Nanobody swaps against a DUF3223 domain

A methionine in a helix marks the site on this target, a DUF3223 domain-containing protein from Betaproteobacteria. An arginine and a glutamate lie on either side of it, with a tyrosine and two prolines farther along the chain.

Target sequence: MGRAISITLGAHLFKIKYDLIRFIREVVDRYQVGDYLNAEDTRFCMTLFESHSNYPDKLAPGVARIQLLIQEKGSRGFQIHKLDGTSGNISWTDCVNNRE

Starting nanobody (VHH): EVQLVESGGGLVQAGDSLRLSCTASGRTSSSYPMAWFRQAPGKEREFVSVIWPSLGSTDYADSVRGRFSISADSAKNTVYLQMNSLKPEDTAVYYCAVTGLYIESLEDLLSGVRHWGQGTQVTVSS

Folding the sequences together gives this model.
């Protein structure tokens, strides 16, 4: 049983952490491995990533696209493609857990 | 809290130059792009120029490209807009902004602004 923790990300309000996790999984499930997220889902993810423990450095100097890839343990996750031509993964679990 | 203070506006003649400054205070970082927007009477606020200080990259609206130049002095937390060959059509309130780290297009930059300045008036008479 989860604690009631209101979480606001852009236009989205989540009453408990589980609802946020379910919404993120729905975003992930819209894509195949290797796909790039559409603009709407990219905007949502950018608001989520503001909670990452290394924000803003993790996303600097800016994000061009987000890609769905397989992570180390076989789960699907996000690869950030940055404006400087570099890329790296970003843990959405960290973003969820790095909240009060 | 980030606060942005613009300065350098005024009344000038067509063909003149003007340099705007925007100084940021509070919790800000060279990691964020900074931009200038403008709003003429009765019109929507429109993009003018953006700088990514950590990349050294800049971009401009087509209407000002070649005439305006954006630059940054990170040591002073200040962004400048050098406006040359001013036209009456450049008359507007000019706003400094801190933008987000995801920019689909320059037209969408407005929706991603995180912090606004209060604006400085530029009036170009013919």
């Amino acid at each position: 049983m989860g604690r009631a923790i209101s979480i606001t990300l852009g236009a989205h309000l989540f009453k408990i952490k589980y609802d946020l996790i379910r919404f993120i999984r729905e975003v992930v499930d819209r894509y195949q491995v290797g796909d790039y997220l559409n603009a709407e889902d990219t905007r949502f993810c950018m608001t989520l990533f503001e909670s990452h423990s290394n924000y803003p450095d993790k996303l600097a100097p800016g994000v061009a696209r987000i890609q769905l890839l397989i992570q180390e343990k076989g789960s699907r996750g996000f690869q950030i493609h940055k404006l400087d031509g570099t890329s790296g993964n970003i843990s959405w679990t960290d973003c969820v857990n790095n909240r009060e | 809290e980030v606060q942005l203070v613009e300065s350098g506006g005024g009344l000038v003649q067509a063909g003149d130059s003007l340099r705007l400054s925007c100084t940021a205070s509070g919790r800000t970082s060279s990691s964020y792009p900074m931009a200038w927007f403008r709003q003429a009477p009765g019109k929507e606020r429109e993009f003018v120029s953006v700088i990514w200080p950590s990349l050294g990259s800049t971009d401009y609206a087509d209407s000002v490209r070649g005439r305006f130049s954006i630059s940054a002095d990170s040591a002073k937390n200040t962004v400048y807009l050098q406006m040359n060959s001013l036209k009456p059509e450049d008359t507007a309130v000019y706003y400094c902004a801190v933008t987000g780290l995801y920019i689909e297009s320059l037209e969408d930059l407005l929706s991603g602004v995180r912090h606004w300045g209060q604006g400085t008036q530029v009036t170009v008479s013919s």

Numbering runs sequentially along each chain and follows no antibody scheme. All structures and binding effects here come from computation, not measurement.

At the start, the binder's CDR1 sets Tyr32 against target Tyr55 and Pro56. In CDR2, Trp52 meets target Leu83, and Leu55 covers target Pro61, Leu83 and Asp84. CDR3 puts Leu101 by target Leu59 and Tyr102 on the methionine, Met46, while its Glu104 and Arg114 form salt bridges with target Arg43 and Glu50, respectively. Each mutant is built from the best binder so far, the incumbent, and compared with it.

Mutant 1. Tyr32Phe in CDR1 ranks higher than the starting design. The ring still rests against target Tyr55 and Pro56, but its hydrogen bond to Tyr55 goes with the hydroxyl. Binder Arg114 now hydrogen-bonds to that tyrosine, while binder Leu101 loses contact with it. The ring appears to be the useful part of residue 32, and Phe32 is carried forward.

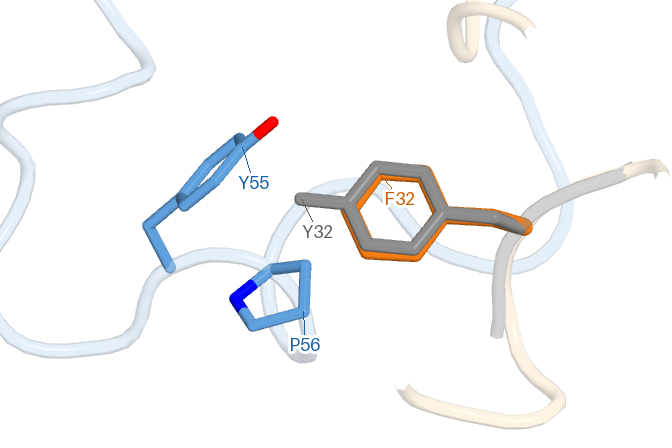
Tyr32Phe beside target Tyr55 and Pro56, with the old side chain gray, the new one orange and target residues blue. Throughout, dashed lines are the polar contacts of just the one model drawn; the text follows the consensus of the predictions, so the two can differ.

Mutant 2. Ser31Gln in CDR1 and Tyr102Val in CDR3 together rank far lower. Ser31 only grazes target Asp57, Ala60 and Pro61, whereas Tyr102 lies along the target helix at Thr42, Arg43 and Met46. The mutant cannot be placed reliably on the target. Valine is plausibly too short to cover that helix, though the glutamine may share the blame.

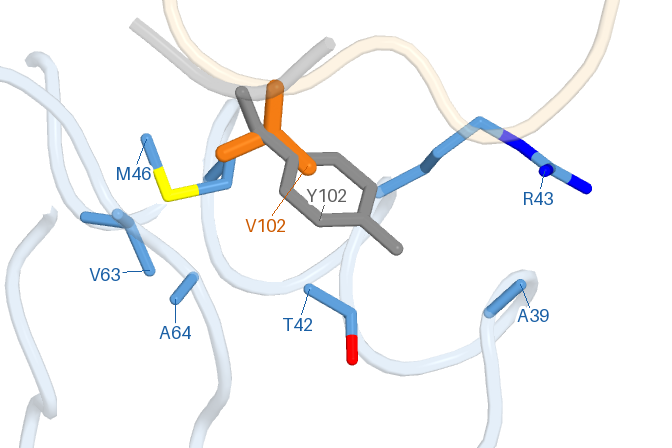
Tyr102Val overlaid on the incumbent's pose, near target Thr42, Arg43 and Met46.

Mutant 3. Pairing Phe32Leu in CDR1 with Leu101Asn in CDR3 is predicted to weaken binding greatly. In the incumbent, Phe32 meets target Tyr55 and Pro56, and Leu101 sits against target Leu59 and Gly62, with a backbone hydrogen bond to Val63. No dependable complex emerges. Losing the ring and making position 101 polar could each cost nonpolar contact.

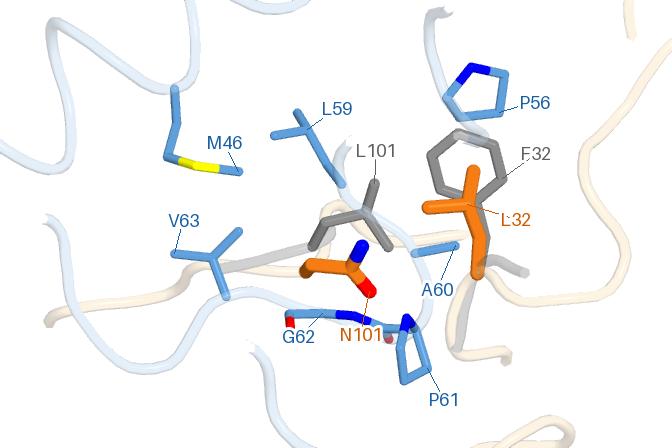
Leu101Asn and Phe32Leu superimposed on the incumbent's pose, with target Pro56, Leu59, Gly62 and Val63.

Mutant 4. Leu101Glu alone ranks far lower. The binding geometry becomes uncertain, so only the old contacts offer a clue. A carboxylate beside target Leu59 and Gly62 would probably have to shed water without gaining a positive partner, and might unsettle the backbone bond to Val63.

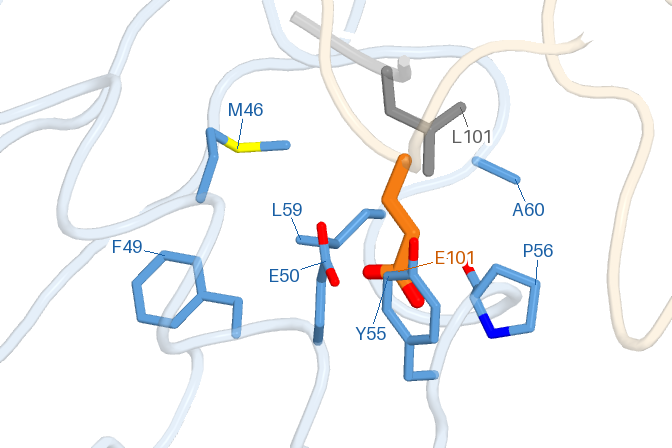
Leu101Glu drawn on the incumbent's pose, among target Met46, Glu50, Tyr55 and Leu59.

Mutant 5. With Tyr102Gln, predicted binding is much weaker, and no trustworthy arrangement of the two proteins remains. Glutamine can form hydrogen bonds but lacks the broad, flat face that tyrosine lays over target Thr42, Arg43 and Met46. This single swap suggests that polar character cannot stand in for the ring.

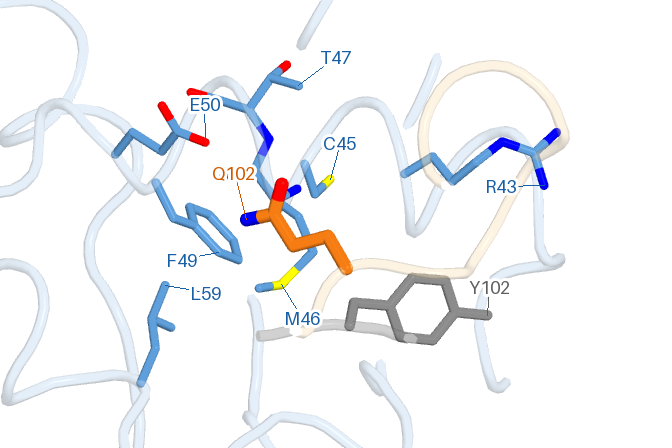
Tyr102Gln laid onto the incumbent's pose, near target Arg43, Met46 and Glu50.

Mutant 6. Ser29Asn in CDR1 plus Ser54Phe in CDR2 ranks far below the incumbent. Both serines sit at the rim, Ser29 brushing target Pro56 and Ser54 brushing target Pro61. The mutant has no convincing placement. Such faint contacts do not explain so large a drop, and neither swap can be singled out.

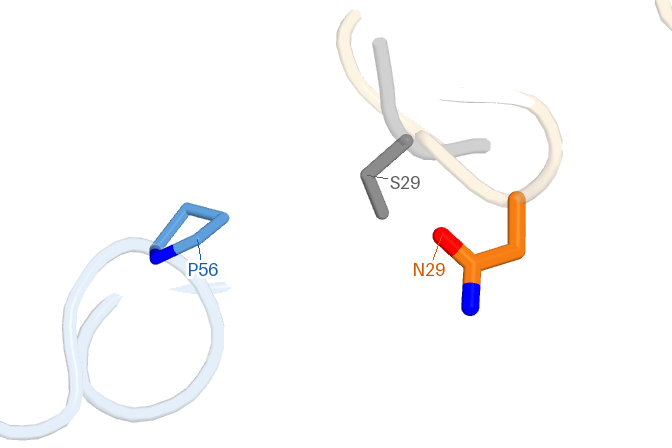
Ser29Asn overlaid on the incumbent's pose beside target Pro56.

Mutant 7. Arg114Asn in CDR3 is predicted to weaken binding sharply. The arginine forms a salt bridge with target Glu50 and a hydrogen bond with target Tyr55, and without it the complex cannot be modelled with confidence. Asparagine is neutral and much shorter, so it likely lacks both the charge and the reach needed here.

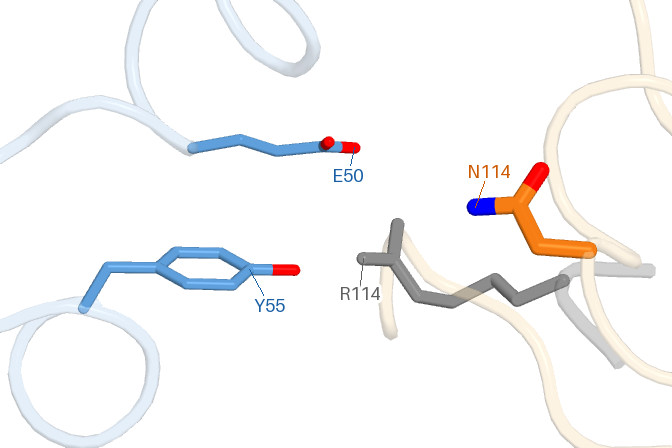
Arg114Asn superimposed on the incumbent's pose, with target Glu50 and Tyr55.

Mutant 8. Leu101Arg ranks far lower and leaves the binder's position unresolved. Arginine has a hydrocarbon stem, but it also brings a charged tip to the spot where leucine meets target Leu59 and Gly62. Both signs of charge fare badly, which points to a preference for a nonpolar side chain.

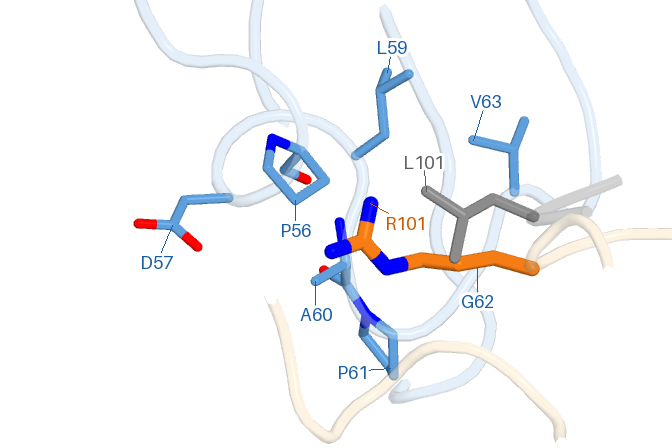
Leu101Arg drawn on the incumbent's pose, near target Asp57, Leu59, Pro61 and Gly62.

Mutant 9. For Tyr102Asn, the prediction is greatly weakened binding, with no reliable bound structure. Asparagine is even shorter than glutamine and presumably leaves target Thr42, Arg43 and Met46 poorly covered. A small amide also offers little to methionine, which often associates with aromatic rings.

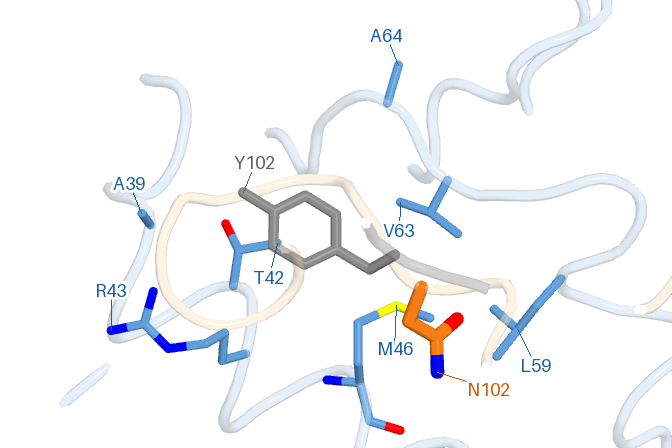
Tyr102Asn laid onto the incumbent's pose, with target Thr42, Arg43 and Met46.

Mutant 10. Glu104Pro in CDR3 is predicted to strengthen binding. The glutamate's salt bridge to target Arg43 gives way to a glancing contact, but binder Asp108 now pairs with that arginine. Binder Arg114 loses its hydrogen bond to target Tyr55. Proline restricts the backbone and may favor a loop shape that presents Asp108 well. Pro104 joins Phe32 in the new incumbent.

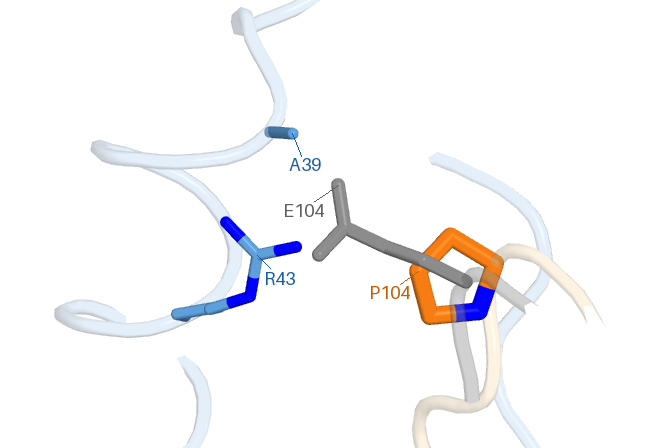
Glu104Pro beside target Ala39 and Arg43.

Mutant 11. Leu101Phe ranks about level with the incumbent. The ring keeps the contacts with target Leu59 and Gly62 and extends to Tyr55, Pro56, Ala60 and Pro61, while the backbone bond to Val63 survives. The site seems to tolerate a larger nonpolar group, but the wider contact brings no clear gain. Leu101 stays.

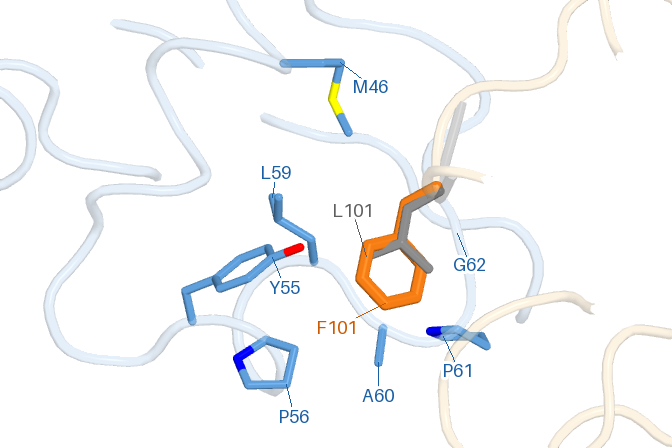
Leu101Phe among target Tyr55, Pro56, Leu59, Ala60, Pro61 and Gly62.

Mutant 12. Ile103Asn in CDR3 ranks much lower, and no credible complex results. The isoleucine only skims target Val63, so direct contacts do not account for the loss. It may instead support the loop from within the binder, helping to position Leu101 and Tyr102.

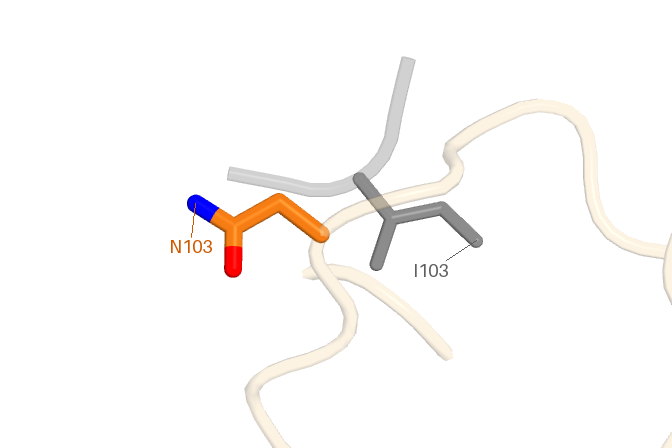
Ile103Asn overlaid on the incumbent's pose, with no target residue close enough to draw.

Mutant 13. Leu55Met in CDR2 with Tyr102Trp in CDR3 is predicted to weaken binding. Met55 keeps target Pro61 and Asp84 but loses Leu83. Trp102 still covers target Thr42, Arg43 and Met46, reaches Ala39 and hydrogen-bonds to the backbone of Ala64. Meanwhile, binder Asp108 loses its salt bridge to target Arg43. The losses may outweigh the gains, but the cost cannot be assigned to either swap.

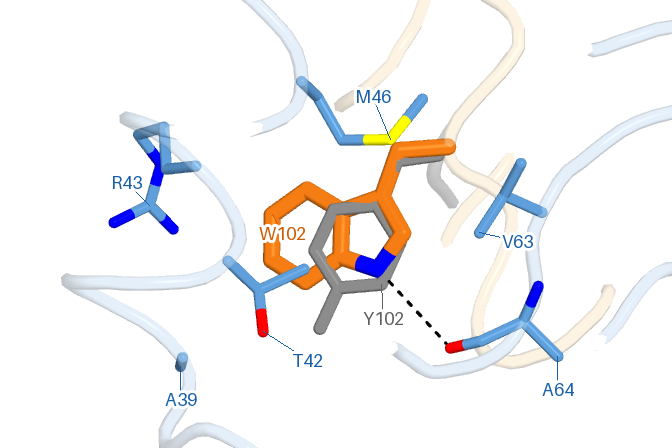
Tyr102Trp with target Ala39, Thr42, Arg43, Met46 and Ala64.

Mutant 14. Arg114Tyr ranks far lower, with the binder's placement in doubt. In this incumbent, Arg114 engages the target through its salt bridge to Glu50. Tyrosine is large and can donate a hydrogen bond, but is uncharged. Taken with Arg114Asn, this suggests that the positive charge matters.

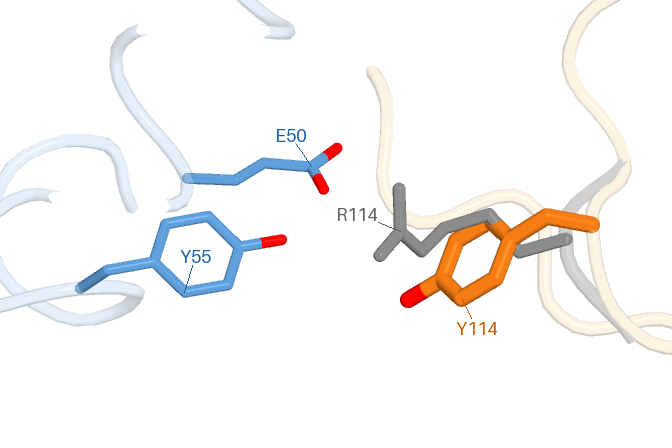
Arg114Tyr superimposed on the incumbent's pose, near target Glu50 and Tyr55.

Mutant 15. Phe32Tyr, which restores the starting residue, leaves predicted binding essentially unchanged. The tyrosine contacts target Pro56 but no longer Tyr55, which binder Leu101 now touches. The earlier advantage of phenylalanine does not reappear with Pro104 present, so it may depend on context. The incumbent keeps Phe32.

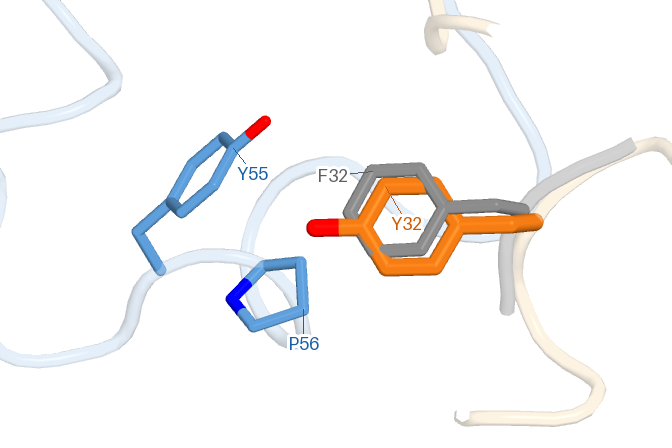
Phe32Tyr beside target Tyr55 and Pro56.

Mutant 16. Tyr102Ala is predicted to weaken binding severely. The binder shifts, and residue 102 leaves the target helix to touch Leu83 and form a backbone hydrogen bond with Val63. Binder Leu55 loses target Pro61 and Asp84, and binder Leu101 loses target Leu59. New hydrogen bonds from binder Arg27 to the target backbone at Glu50, His52 and Tyr55 do not compensate. The ring apparently helps keep the whole interface in register.

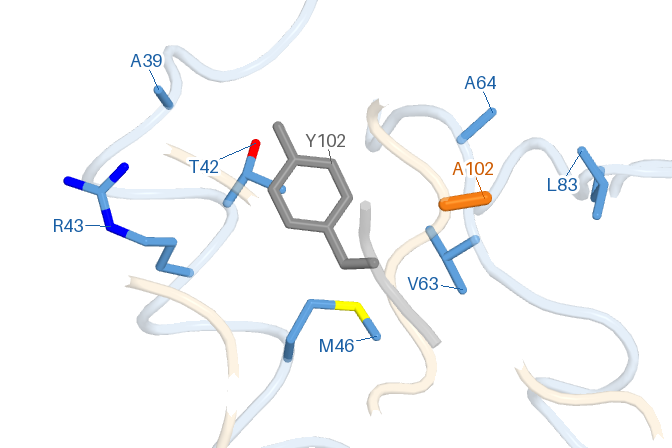
Tyr102Ala with target Thr42, Arg43, Met46, Val63 and Leu83.

Mutant 17. Leu101Tyr and Asp108Gln, both in CDR3, together rank far lower. The binder moves, and residue 101 trades target Leu59, Gly62 and the Val63 backbone bond for Thr42 and Met46. Gln108 makes no lasting contact in place of the salt bridge to target Arg43, and binder Leu55 loses target Asp84. The added hydroxyl, the missing charge or both could be responsible.

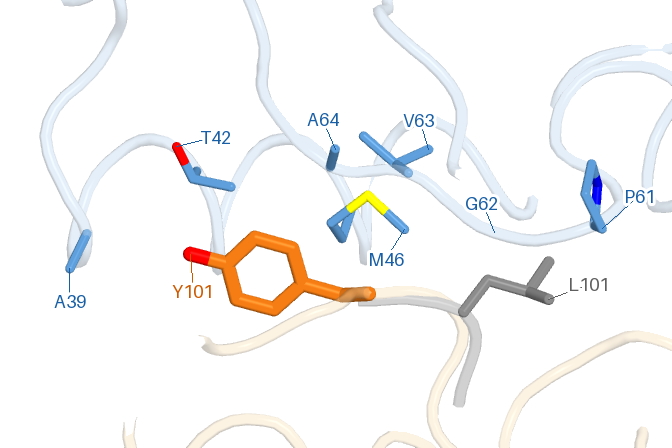
Leu101Tyr near target Thr42, Met46, Gly62 and Val63.

Mutant 18. Ser31Ala in CDR1 with Ser54Leu in CDR2 ranks higher. Residue 31 goes from grazing target Ala60 and Pro61 to resting on Pro56, and residue 54 turns a faint contact with target Pro61 into a close one. Aliphatic side chains plausibly suit these proline rings, though each swap's share is unknown. Both are kept.

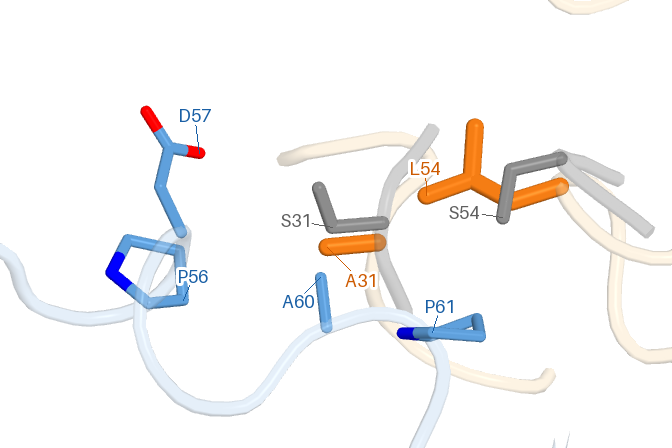
Ser31Ala and Ser54Leu beside target Pro56, Asp57, Ala60 and Pro61.

The best design overall is mutant 18, carrying Ser31Ala, Tyr32Phe, Ser54Leu and Glu104Pro. It ranks far higher than the start, and its interface is predicted with moderate confidence.

Final sequence: EVQLVESGGGLVQAGDSLRLSCTASGRTSSAFPMAWFRQAPGKEREFVSVIWPLLGSTDYADSVRGRFSISADSAKNTVYLQMNSLKPEDTAVYYCAVTGLYIPSLEDLLSGVRHWGQGTQVTVSS

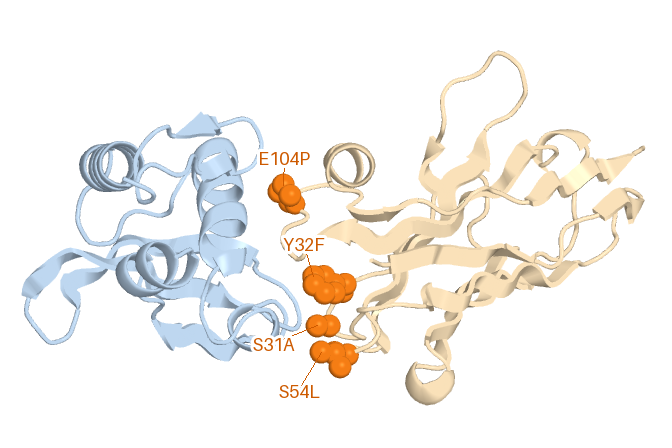
The whole final complex, with the target pale blue, the binder pale orange and side chains that differ from the start as orange spheres.

The predictions favor a binder centered on CDR3. Position 102 is best served by tyrosine lying across target Thr42, Arg43 and Met46. Position 101 wants leucine or phenylalanine against target Leu59 and Gly62, with its backbone bonded to Val63. Salt bridges flank this core, from binder Arg114 to target Glu50 and from binder Asp108 to target Arg43. Binder Ile103 and Pro104 are favored despite little direct contact, perhaps because they shape the loop.

In the other loops, the predictions favor nonpolar cover: phenylalanine or tyrosine at 32 by target Tyr55 and Pro56, and Ala31 together with Leu54 on target Pro56 and Pro61. Binder Trp52 and Leu55 cover target Leu83, though neither is tested alone.

The predictions argue against a charge at 101, a small or amide side chain at 102, asparagine at 103 and a neutral residue at 114. Extra bulk in the core shows no advantage, even where it touches more of the target.